Q: What is the target, and which site is in play?

A: It is a bacterial protein containing a polymerase nucleotidyl transferase domain, and the site spans helices, strands and loops. All structures and binding effects here come from models and are not experimental findings.

Q: These are the starting sequences.

Target: MDKNTIKQKIAENISALPHKEDVKSLSLFGSQLHGTATEGSDIDILVEFQPNAHVGFFKMSDILQFLENNTGKKVDLVPKDGLSKYFRDEVISEAEMIYERR

Binder, a 78-residue minibinder: PDFGGKSIKELSPEEKKEAFTENTLHMIEFYEGMFRDELAEVKAVASPELRKELAKRLQSLGDPKNNELKTELEEILQ

Here is the predicted structure of the unmutated complex.
Amino acid sequence: MDKNTIKQKIAENISALPHKEDVKSLSLFGSQLHGTATEGSDIDILVEFQPNAHVGFFKMSDILQFLENNTGKKVDLVPKDGLSKYFRDEVISEAEMIYERR
Amino acid sequence: PDFGGKSIKELSPEEKKEAFTENTLHMIEFYEGMFRDELAEVKAVASPELRKELAKRLQSLGDPKNNELKTELEEILQ
Repeated sequence: MDKNTIKQKIAENISALPHKEDVKSLSLFGSQLHGTATEGSDIDILVEFQPNAHVGFFKMSDILQFLENNTGKKVDLVPKDGLSKYFRDEVISEAEMIYERR
Repeated sequence: PDFGGKSIKELSPEEKKEAFTENTLHMIEFYEGMFRDELAEVKAVASPELRKELAKRLQSLGDPKNNELKTELEEILQ
């Protein structure tokens, strides 16, 4: 499945995204920047949360399940703030926006 | 560290090891914070019924190694 098809499937169903009010953006990126810890996934999705959001593991799991259900692929859901600054800058330079809240 | 603005493919093997280690530690710290926030949320909203059920589960565990944790949870549930 190519990147454009993945982005389109997610974008078409974005109204059903769980906890959408907490999500500032979703982007697709390549696994090359993650190192070996994430090589088991088919898709890497960068999530940025709103500054006032309180997102724990339950909310993360809901979002992850939505993404896997809509793409049919194993997803590595990576919080932007969880990356070190160096990797964050590299990932942002490669990332392709799927959704951004205005 | 910014590694002098190098991209990942420009890093030496030692620089790559440092970058990946730093990212791993940063990610661990981030997830630890998420876990602590989740526990605080549970403490704030536990119903009387949920508190009673948790207290029953704690009594059934009976592990002496967890006495401090058990006491802490019992105080929350009271």

Each step mutates the template, the best binder so far. What do H26Y and A46E do?

A: Predicted affinity rises sharply, and both enter the template. The starting binder has no reliable placement, but now Tyr26, in its first helix, lies against target Gly82, Leu83 and Ser84 and hydrogen-bonds to Arg88. Loop residue Glu46 makes no lasting contact, so tyrosine is the likelier cause, though it is not tested alone.

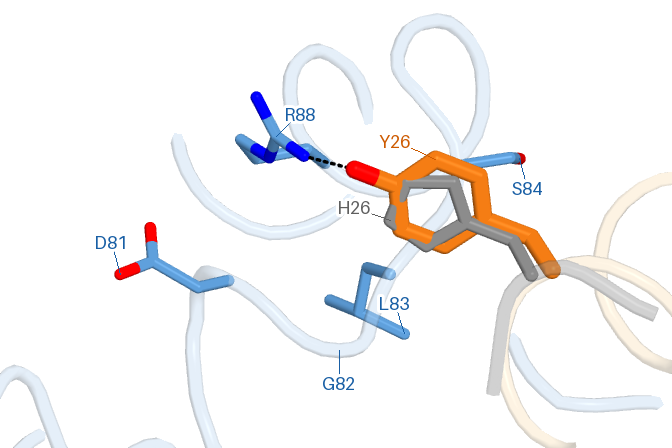
H26Y near target Gly82, Leu83, Ser84 and Arg88, with the old side chain gray, the new orange and the target blue. Throughout, dashed lines are the polar contacts of just the one model drawn; some don't hold up in repeat predictions, and the text doesn't count them.

Q: What about K6N with M34Y?

A: They are predicted to weaken binding greatly. Loop position 6 loses its backbone hydrogen bond to target Tyr86. Tyr34 keeps methionine's partners, target Gly56, Phe57 and Met60, and adds Val55 and Pro79, but binder Phe3 and Ile8 lose contacts, perhaps displaced by the changes.

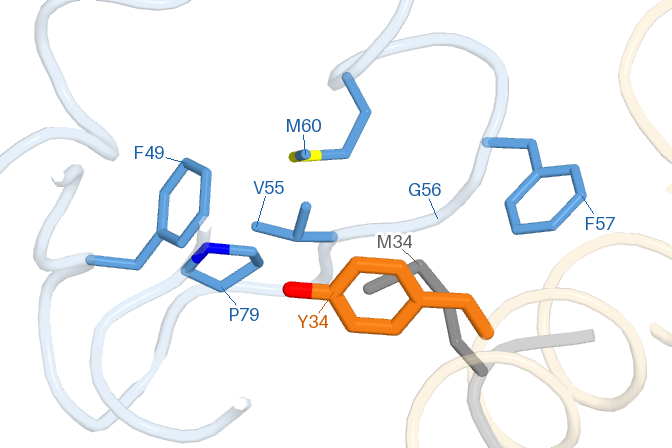
M34Y beside target Gly56, Phe57, Met60 and Pro79.

Q: And D2T with E41K?

A: Predicted affinity falls. Position 2 only grazes target Tyr86 either way. Glu41, in the first helix, hydrogen-bonds to target His54, whereas Lys41 finds no stable partner, suggesting that histidine prefers an acceptor here.

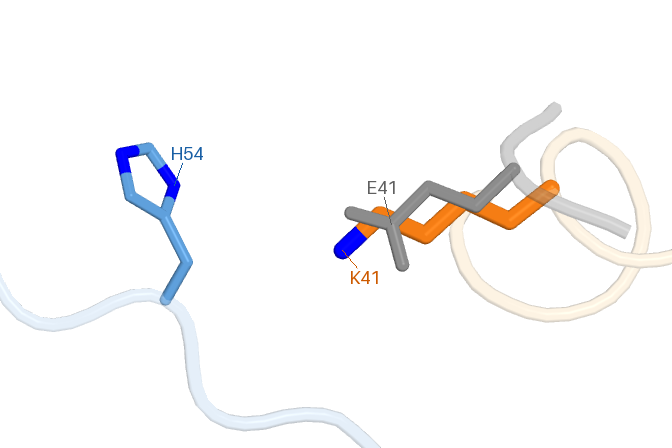
E41K beside target His54.

Q: How do F3L and Y31W fare?

A: They are expected to reduce affinity substantially. Leu3 still meets target Tyr86, and Trp31 adds target Met60 to tyrosine's partners, Phe57 and Pro79. Binder Ile8, Ala19 and Glu38 lose contacts, however, so the larger ring may shift the fit.

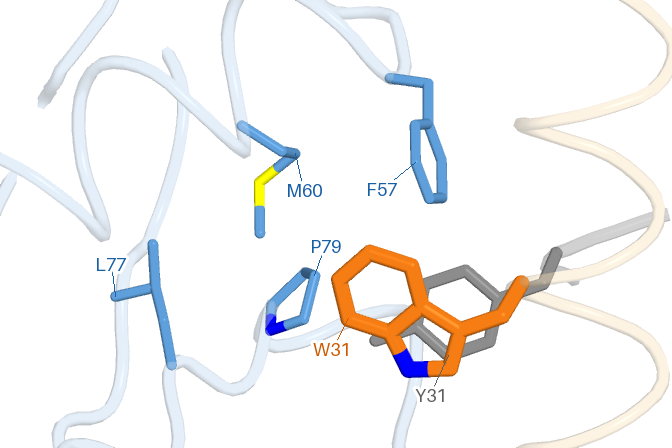
Y31W among target Phe57, Met60 and Pro79.

Q: What follows from F35K and E38T?

A: The pair is predicted to be strongly deleterious, leaving no reliable pose. In the template, Phe35 touches target Phe57, and Glu38 hydrogen-bonds to the backbone of target Phe57 and Phe58. Threonine is probably too short to do that, and lysine brings charge beside a hydrophobic ring.

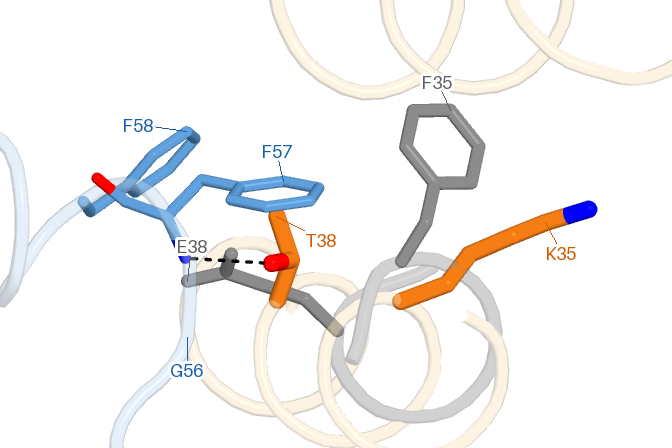
E38T and F35K near target Gly56, Phe57 and Phe58.

Q: Y31G and L54A?

A: Predicted affinity falls steeply. Tyr31 covers target Phe57 and Pro79, and Leu54, in the second helix, meets target Phe58. Their small replacements scarcely reach the rings, probably leaving hydrophobic surface exposed. Glycine may also loosen the helix.

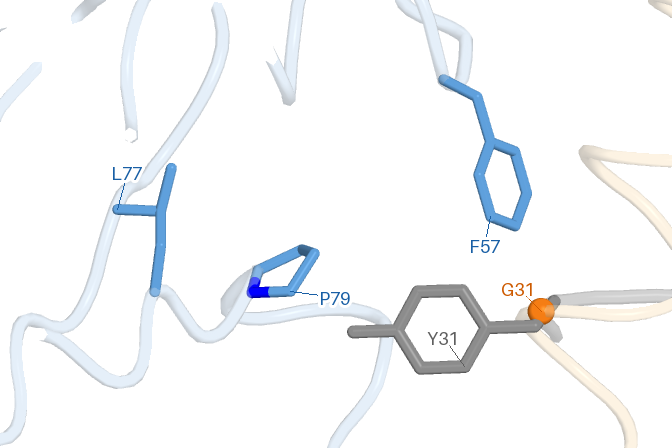
Y31G near target Phe57 and Pro79.

Q: What happens with A19V and L61V?

A: Binding is predicted to weaken. Val61 keeps leucine's contacts with target Phe57, Phe58 and Ser61. Ala19 touches target Tyr86 and Phe87, but Val19 reaches only Tyr86, and binder Ile8 loses a backbone hydrogen bond there. Branched valine may crowd this spot.

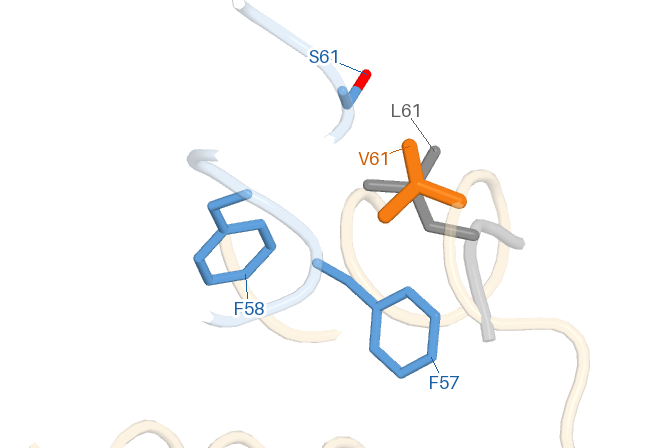
L61V beside target Phe57, Phe58 and Ser61.

Q: And Q59K with G62F?

A: These are expected to enhance affinity, and both join the template. In the second helix, Phe62 rests against target Phe57, which glycine hardly reaches, plausibly burying more of that ring. Position 59 has no stable contact before or after. Binder Phe35 eases off target Phe57, while Phe20 gains target Leu33 and Lys65 forms a salt bridge with target Asp76.

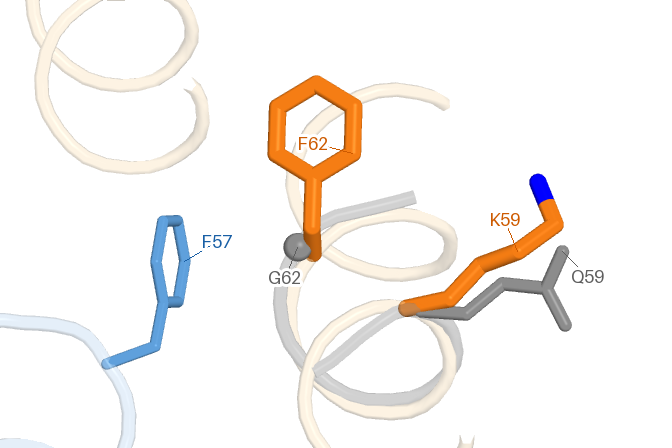
G62F and Q59K, shown with target Phe57.

Q: What do F20H and F30Q do?

A: Predicted affinity falls markedly. In the first helix, Phe20 spans target Leu33, His34, Gly35 and Phe87; histidine keeps only His34 and Phe87. Phe30 covers target Pro79, Asp81 and Gly82; glutamine keeps only Gly82. Both patches seem to suit broad, largely nonpolar rings.

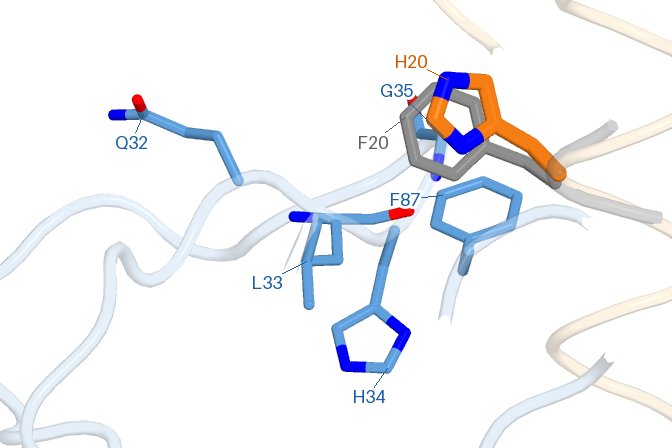
F20H among target Leu33, His34, Gly35 and Phe87.

Q: M34H and L54F?

A: A large weakening of binding is predicted. His34 gives up methionine's contacts with target Phe57 and Met60, and Phe54 only skims target Phe58, which leucine contacts well. Aliphatic chains may fit these spaces better than rigid rings.

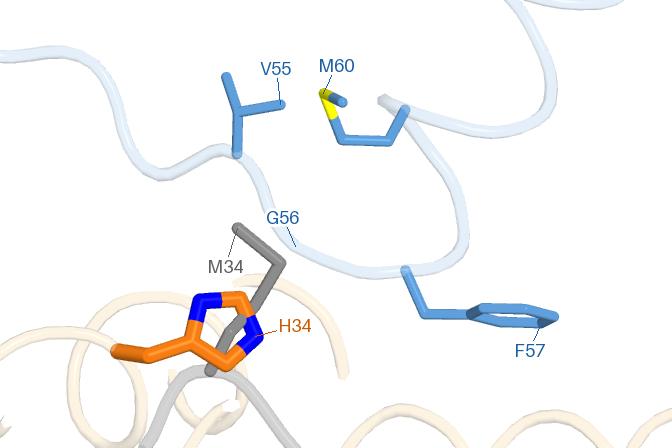
M34H near target Gly56, Phe57 and Met60.

Q: How about F30D with F62M?

A: They are predicted to be highly deleterious, and the binder can no longer be placed reliably. Asp30 replaces the ring covering target Pro79 with a charge that Asp81 may repel. Met62 removes an aromatic partner of target Phe57.

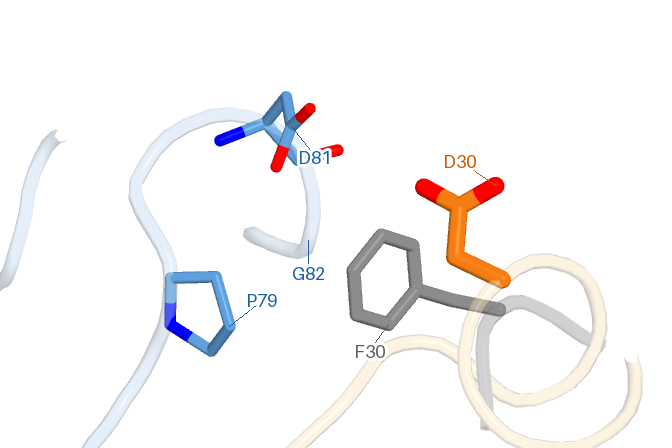
F30D near target Pro79, Asp81 and Gly82.

Q: And F30Y with F35Y?

A: This is predicted to be about neutral, and the template stays. Tyr30 preserves the contacts with target Pro79, Asp81 and Gly82, and position 35 still just brushes target Phe57. With the rings retained, the hydroxyls appear tolerated.

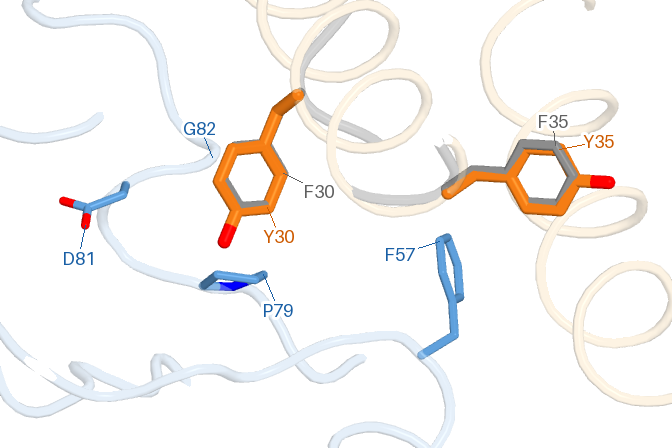
F30Y and F35Y near target Phe57, Pro79, Asp81 and Gly82.

Q: What comes of F35L and E38Q?

A: Affinity is predicted to fall considerably. Leu35 meets target Phe57 more fully than phenylalanine does. Gln38 retains the backbone hydrogen bonds but loses packing against target Gly56 and Phe57, and binder Glu41 loses its bond to target His54. A charged carboxylate may hold those backbone amides better.

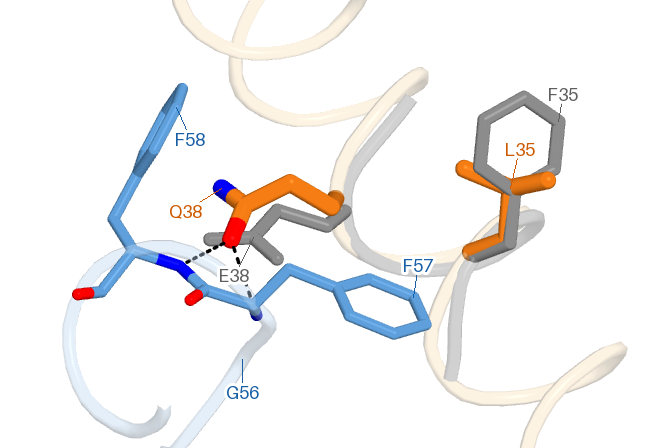
E38Q and F35L near target Gly56, Phe57 and Phe58.

Q: K6W and I8L?

A: They are expected to reduce affinity drastically, with no dependable pose left. In the template, both loop residues hydrogen-bond through the backbone to target Tyr86, and Ile8 also nestles against Tyr86, Phe87 and Glu90. New side-chain shapes may unsettle this loop.

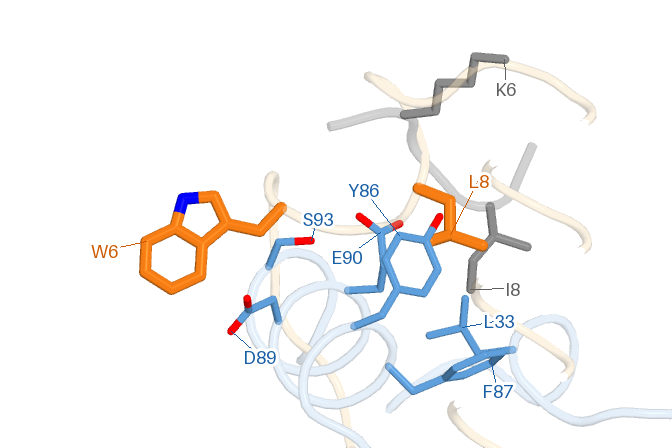
I8L and K6W laid onto the earlier design's pose, near target Tyr86, Phe87 and Glu90.

Q: What about A19E with Y26F?

A: Binding is predicted to weaken. Phe26 keeps tyrosine's packing but lacks the hydroxyl that bonds to target Arg88. Glu19, like Val19, loses alanine's contact with target Phe87. Either loss could be responsible.

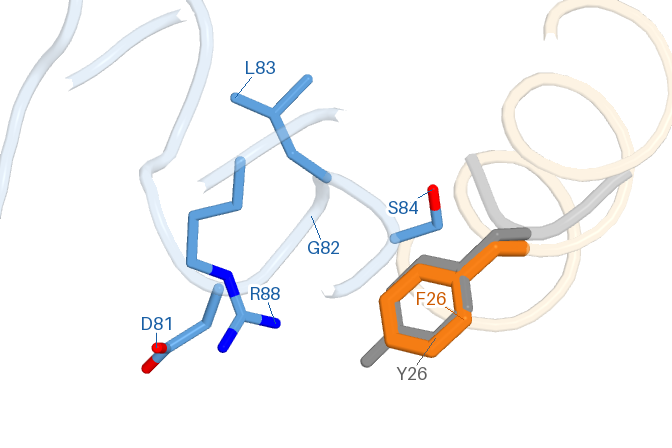
Y26F beside target Gly82, Leu83, Ser84 and Arg88.

Q: F20S and L58E?

A: Predicted affinity falls sharply, and the pose becomes uncertain. Serine removes the ring spanning target Leu33 and Phe87. Glutamate replaces a second-helix leucine lying against target Phe57 and Phe58, where charge is probably costly.

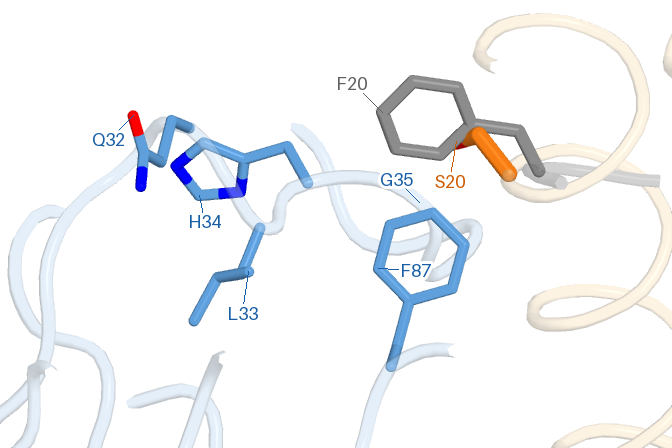
F20S near target Leu33, His34, Gly35 and Phe87.

Q: And F20S with L58F?

A: This too is predicted to be strongly deleterious. Binder Phe58 keeps both of leucine's aromatic partners, but Ser20 retains only a faint touch of target Phe87. That points toward position 20, without isolating it.

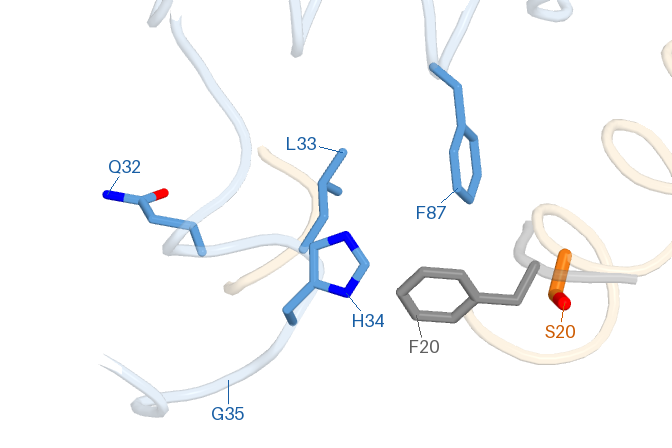
F20S, shown with target Leu33, His34 and Phe87.

Q: How do Y26V and F30S fare?

A: A large reduction in affinity is expected. Val26 keeps only target Ser84, losing the bond to Arg88, and Ser30 loses target Pro79 and hardly reaches Asp81 and Gly82. The rings, one helical turn apart, probably cover this stretch together.

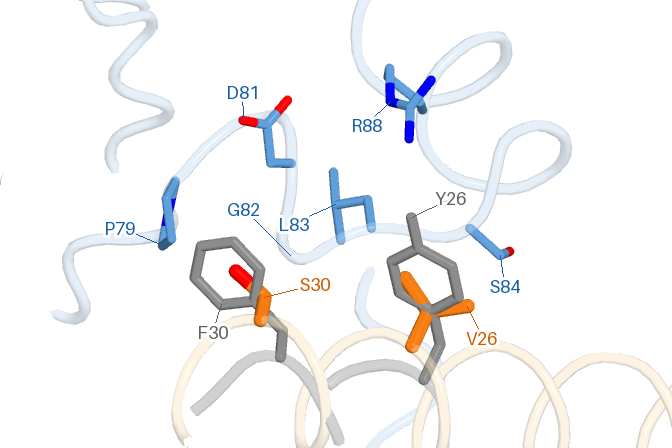
Y26V and F30S along target Pro79, Gly82, Ser84 and Arg88.

Q: And L11Y with L58W?

A: They are predicted to weaken binding severely, giving no trustworthy placement. Loop residue Leu11 sits against target Tyr86, and Leu58 against target Phe57 and Phe58. The bulkier replacements may not fit.

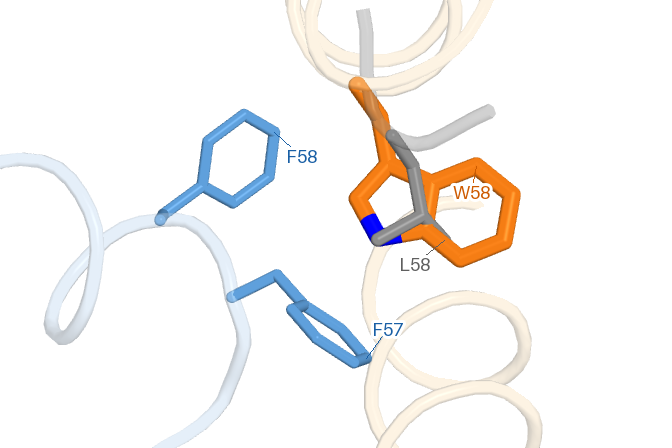
L58W near target Phe57 and Phe58.

Q: Which design is best overall?

A: The template carrying H26Y, A46E, Q59K and G62F. Its predicted affinity is far above the start's, and its interface is modelled confidently.

Final binder: PDFGGKSIKELSPEEKKEAFTENTLYMIEFYEGMFRDELAEVKAVESPELRKELAKRLKSLFDPKNNELKTELEEILQ

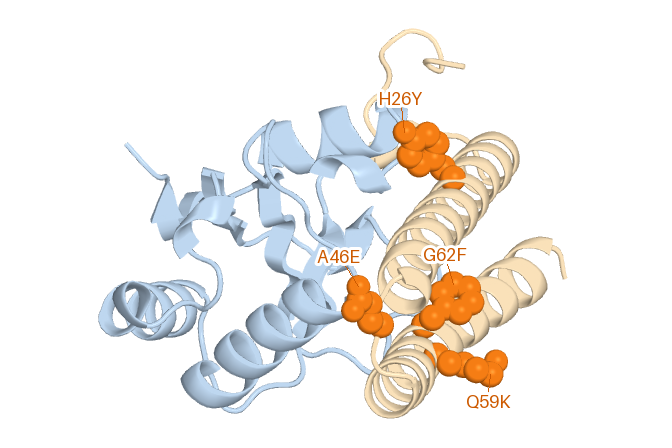
The final complex, with the target pale blue, the binder pale orange and side chains that differ from the start as orange spheres.

Q: What does this target want from a binder?

A: Mutations come in pairs, so individual preferences are inferred. Around target Phe57 and Phe58, the predictions favor hydrophobic cover from binder Tyr31, Met34, Leu54, Leu58, Leu61 and Phe62, with Glu38 bonding to the target backbone and Glu41 to target His54.

Along target Pro79 to Arg88, they favor phenylalanine or tyrosine at binder position 30 and tyrosine, with its hydroxyl, at 26. Around target Tyr86 and Phe87, they favor a small Ala19, an aromatic Phe20, hydrogen bonds from Asn23 to target Ser84, and an intact loop containing Phe3, Lys6, Ile8 and Leu11.

They disfavor small or strongly polar replacements for the interface rings, larger rings at binder positions 31, 34, 54 and 58, and loss of either interface glutamate at 38 or 41.